# Recognition of a Clostridiaceae protein by a minibinder

The target is the putative Se/S carrier protein-like domain-containing protein from Clostridiaceae.

Target sequence: MSSTTFSIVAFTSTHDAIRSETEIKREGIACRLIPTPPEVSAGCGLALRIAPEDEEAVRQILARCEVAGAYYSLTRDGSERRVERRDC

Starting binder: PSVAEEVERFFEEAKREGKDLKEAVEEIKERADEYDEIHRKYVKYFLKMYERRERRGNVDYDNFSESFTYIIRRVEEGEYDEEFVEFVFED

Every structure, and every gain, loss or preservation of binding, is computed rather than measured.

## Helix 3 and the target's proline-rich loop

In trial 1, the binder with R52→L should bind about as avidly as the starting design, which remains the running best. In binder helix 3, R52 lies against target P38 and forms a salt bridge with target E39. Leucine keeps only the proline contact, suggesting that this charge pair contributes little.

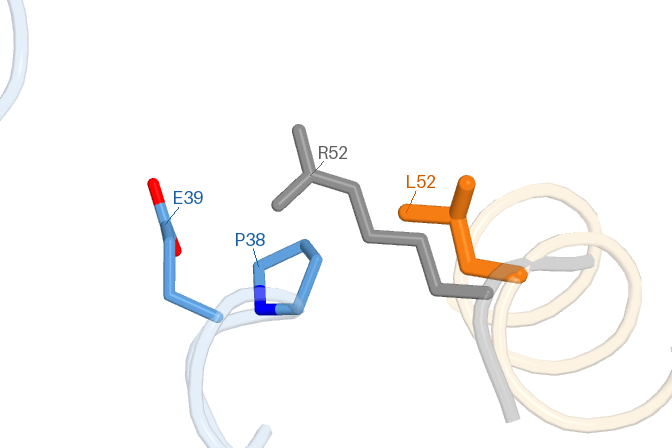
R52→L beside target P38 and E39, with the old side chain gray, the new one orange and target residues blue. The close-ups each come from a single predicted structure, whose polar contacts are dashed; the description keeps to bonds found in a majority of the models.

For trial 2, Y45→D + K48→T + F84→K, the predicted binding outlook is strongly negative. The original side chains together cover target I34 to P38 and F6, and the variant cannot be placed reliably. Putting charges where two rings met nonpolar surface is a plausible cause, although no replacement is tested alone.

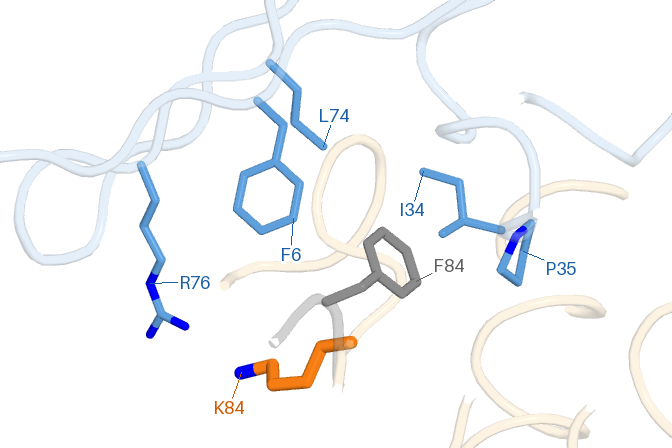
F84→K laid onto the earlier pose, near target F6, I34 and P35.

Carrying R53→T, the binder of trial 3 is probably weaker than the running best. R53 reaches from helix 3 to hydrogen-bond with the backbone of target V40, G43 and C44. Threonine only grazes target A42 and seems too short to span this loop.

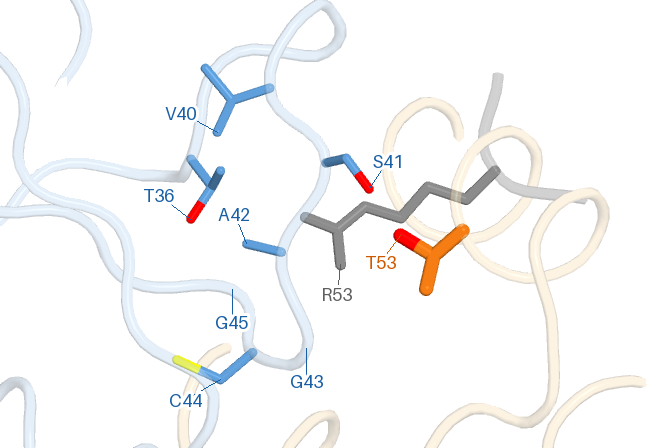
R53→T beside the target loop from V40 to G45.

In trial 4, the binder with Y45→M + F46→D + V88→E should bind far less avidly than the running best. M45 keeps only target P35 from the tyrosine's broad footprint, and D46 gives up target P35 and G45. In helix 5, E88 gains a salt bridge with target R81, which apparently cannot repay the lost packing.

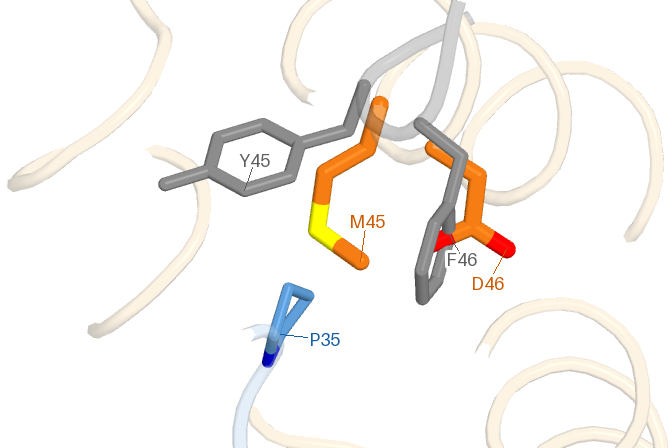
Y45→M + F46→D near target P35, with the old binder laid onto the new pose.

## Helices 4 and 5 against the target's strands

For trial 5, F68→M + I71→M + D81→E, the predicted outlook is positive, and this variant becomes the running best. In helix 4, M71 retains target L33 and L46 and adds I34 and P35, perhaps because an unbranched chain reaches farther. Binder loop residue E81 leaves target I34 but pairs with R32 as well as R49 in this model. Position 68 has no steady target contact before or after. The gain cannot be assigned to any one replacement.

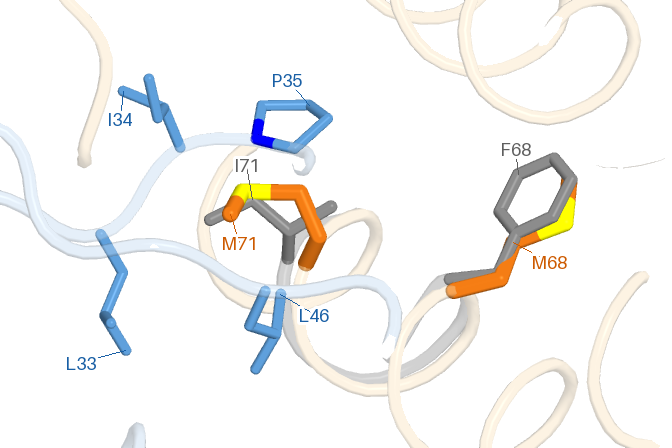
I71→M + F68→M, with target L33, I34, P35 and L46.

Carrying F87→W, the binder of trial 6 is predicted to be stronger, and it takes over as the running best. The larger ring in helix 5 keeps target L74, T75 and R76 and exchanges T4 and F6 for R81, to which its backbone also hydrogen-bonds. Binder V85 settles against target I34 and P35, so the benefit may include better seating of the helix.

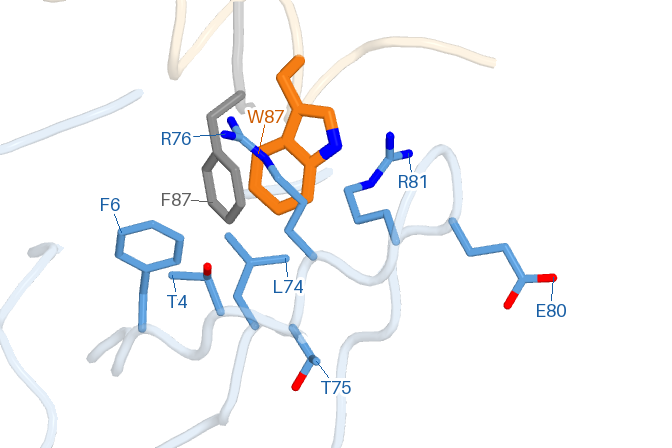
F87→W among target F6, L74, T75, R76 and R81.

## In and around the loop-binding face

In trial 7, the binder with Y35→W should bind about as avidly as the running best, and the replacement is not kept. Neither ring at this binder loop position touches the target steadily, which may explain the indifference.

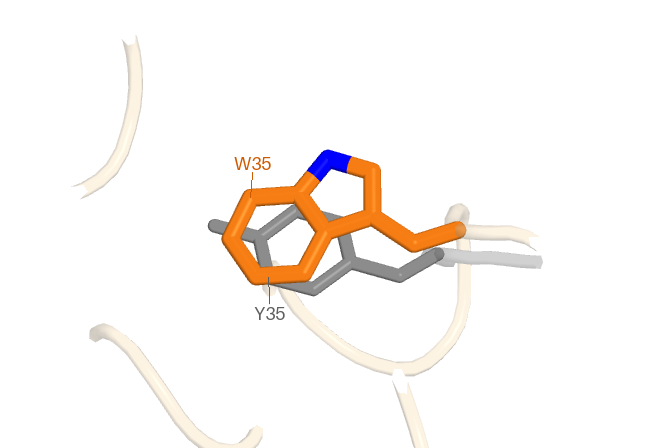
Y35→W, with no target residue close enough to draw.

For trial 8, R53→H + Y70→L + F89→E, the computed outlook is strongly negative. Of the arginine's bonds to the backbone of target A42, G43 and C44, histidine preserves only that to A42. L70 keeps target I18 but loses L33 and L46, while E89 abandons target P35 and P38. Separate patches suffer together, so their shares are unknown.

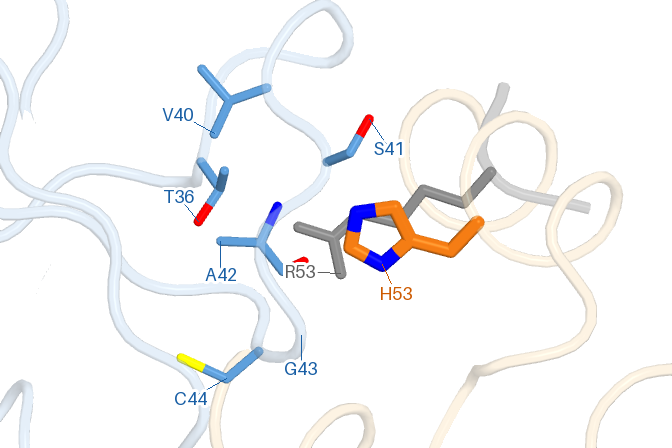
R53→H beside target A42, G43 and C44.

Carrying Y42→H, the binder of trial 9 is expected to be weaker than the running best. Y42 in helix 3 rests on target P35, which histidine scarcely reaches. Proline packs well against aromatic faces, and the smaller, more polar ring presumably covers it less well.

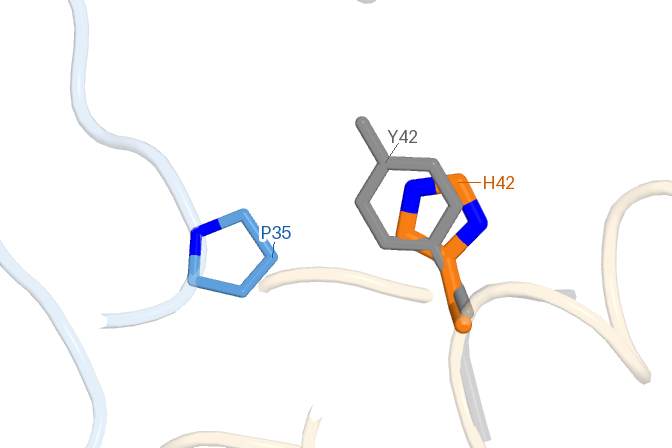
Y42→H next to target P35.

## The charged rim and neighboring nonpolar patches

In trial 10, the binder with K29→E + R74→K + F84→D should bind about as avidly as the running best, which stays in place. Position 29 makes no steady target contact, and K74 loses the salt bridge to target E21. D84 leaves target F6 and L74 but forms salt bridges with R32 and R49, which may offset the losses.

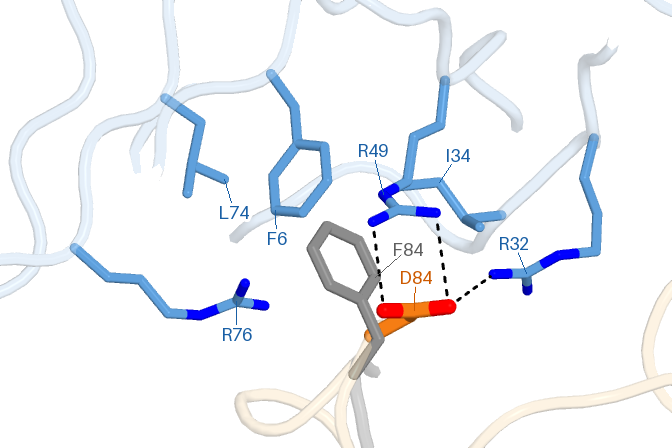
F84→D among target F6, R32, R49 and L74.

For trial 11, R74→K + E79→G + F84→Y, the predicted outlook is strongly negative. The bridge to target E21 disappears again, and Y84 moves from target F6, R49 and L74 to I34 and P35. G79 gains a backbone hydrogen bond to target R32, but binder E81 loses both R32 and R49. This time no new salt bridges compensate, a possible reason for the difference.

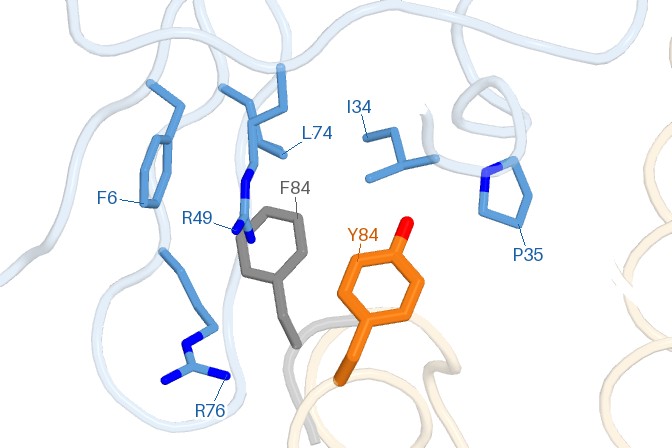
F84→Y among target F6, I34, P35, R49 and L74.

Carrying Y70→W + E79→S + E81→K, the binder of trial 12 is probably far weaker than the running best. W70 retains the tyrosine's partners, and the backbone of S79 bonds to target R32. K81, however, loses target R32 and R49. Repulsion between lysine and these arginines is a reasonable, though unisolated, explanation.

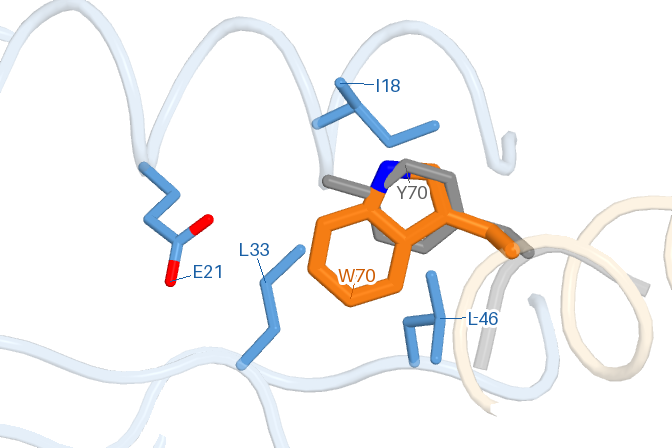
Y70→W against target I18, L33 and L46.

In trial 13, the binder with R74→K alone should bind less avidly than the running best. Arginine in helix 4 pairs with target E21 despite the nearby positive charges of target K25 and R32. Lysine finds no steady partner, so reach and the forked guanidinium group seem to matter beyond charge. This also suggests that the accompanying replacements in trial 10 were compensating.

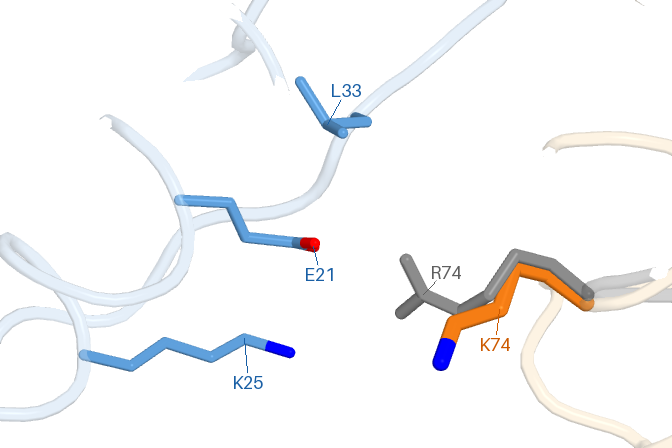
R74→K near target E21, K25 and L33.

For trial 14, F46→L + E81→P + E90→K, the modelled outlook is strongly negative. L46 loses target G45, P81 cannot form the salt bridge with target R49, and K90 drops a backbone hydrogen bond to target R81. The binder shifts, loosening other helix 3 contacts, and no single cause can be separated.

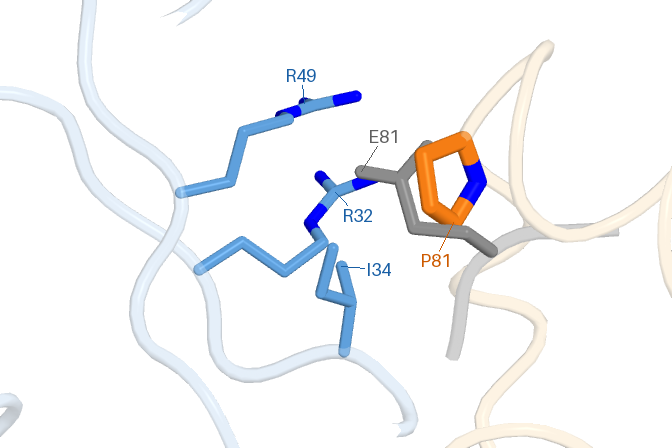
E81→P beside target R32, I34 and R49.

## Close packing along helices 4 and 5

Carrying S67→F + E79→R + V88→F, the binder of trial 15 is predicted to be far weaker than the running best. S67 sits against target G45 and L46 and hydrogen-bonds to the glycine's backbone, which phenylalanine's side chain cannot do. R79 has no steady partner, and F88 trades target P37 and R81 for I34 and L74. Added bulk may drive the accompanying change of pose, which pulls binder Y42 and F46 off target P35.

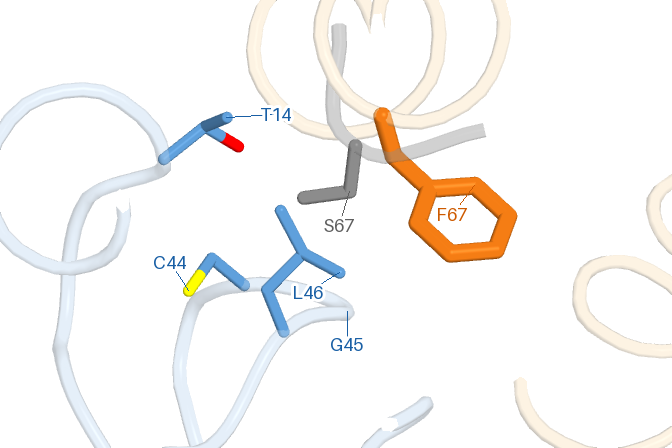
S67→F beside target T14, C44, G45 and L46.

In trial 16, the binder with F84→Y + V88→I + E90→S should bind less avidly than the running best. Y84 swaps target L74 for I34, I88 loses target P37, and S90 loses the backbone bond to target R81. Binder V85 and F89 also leave target P35, suggesting a poorer fit of helix 5.

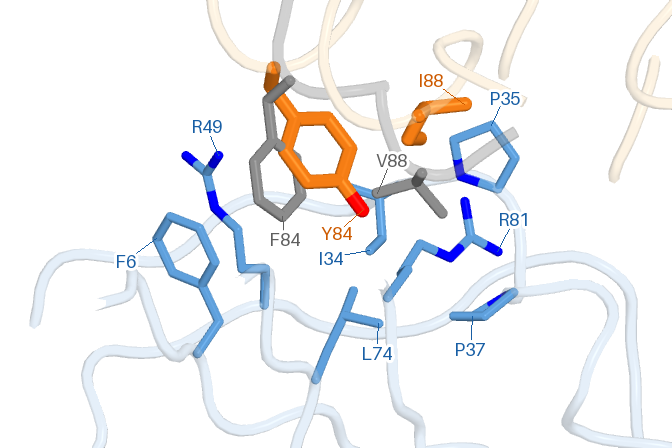
F84→Y + V88→I near target F6, I34, P37, R49 and R81.

For trial 17, Y70→E, the predicted outlook is negative. Glutamate still touches target I18 and L46 but loses L33. As with leucine earlier, it covers less of this nonpolar patch than a ring does, and its charge is probably unwelcome there.

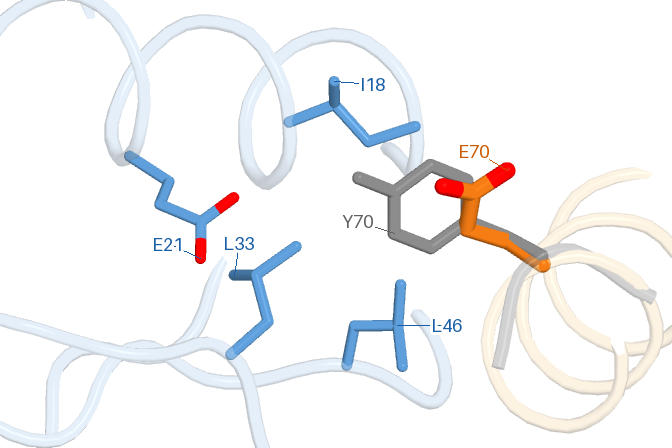
Y70→E near target I18, E21, L33 and L46.

## What the target asks of a binder

The best design overall is that of trial 6, carrying F68→M + I71→M + D81→E + F87→W. It is predicted to bind far better than the starting design, and its interface is modelled with confidence.

Final binder: PSVAEEVERFFEEAKREGKDLKEAVEEIKERADEYDEIHRKYVKYFLKMYERRERRGNVDYDNFSESMTYMIRRVEEGEYEEEFVEWVFED

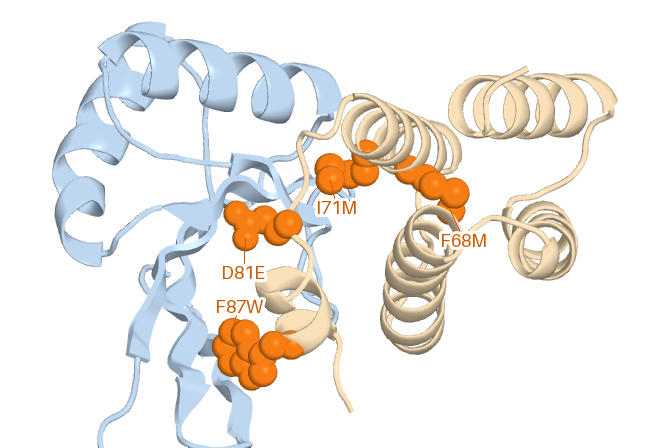
The final complex, with the target pale blue, the binder pale orange and the replaced side chains as orange spheres.

The predictions favor broad nonpolar cover around target P35, supplied by binder Y42, Y45, F46 and M49, with V85 and F89 alongside. They favor an aromatic ring at binder position 70 over target I18, L33 and L46, and tryptophan at 87 against target L74 to R76 and R81. Binder M71 and E81 are supported as part of a combined change.

Among polar contacts, the predictions favor arginine at binder 53 for the target's loop backbone and at 74 for target E21. Less directly, they support a small hydrogen-bond donor at 67 and an acid at 81 facing target R32 and R49. Binder positions 35 and 52 tolerate the replacements tried, and 84 accepts aspartate in one combination.

The models disfavor shortening binder R53 or R74, histidine at 42 and glutamate at 70. Combined replacements also caution against acids at 45, 46 or 89, bulk at 67 or 88, lysine or proline at 81, and lysine or tyrosine at 84.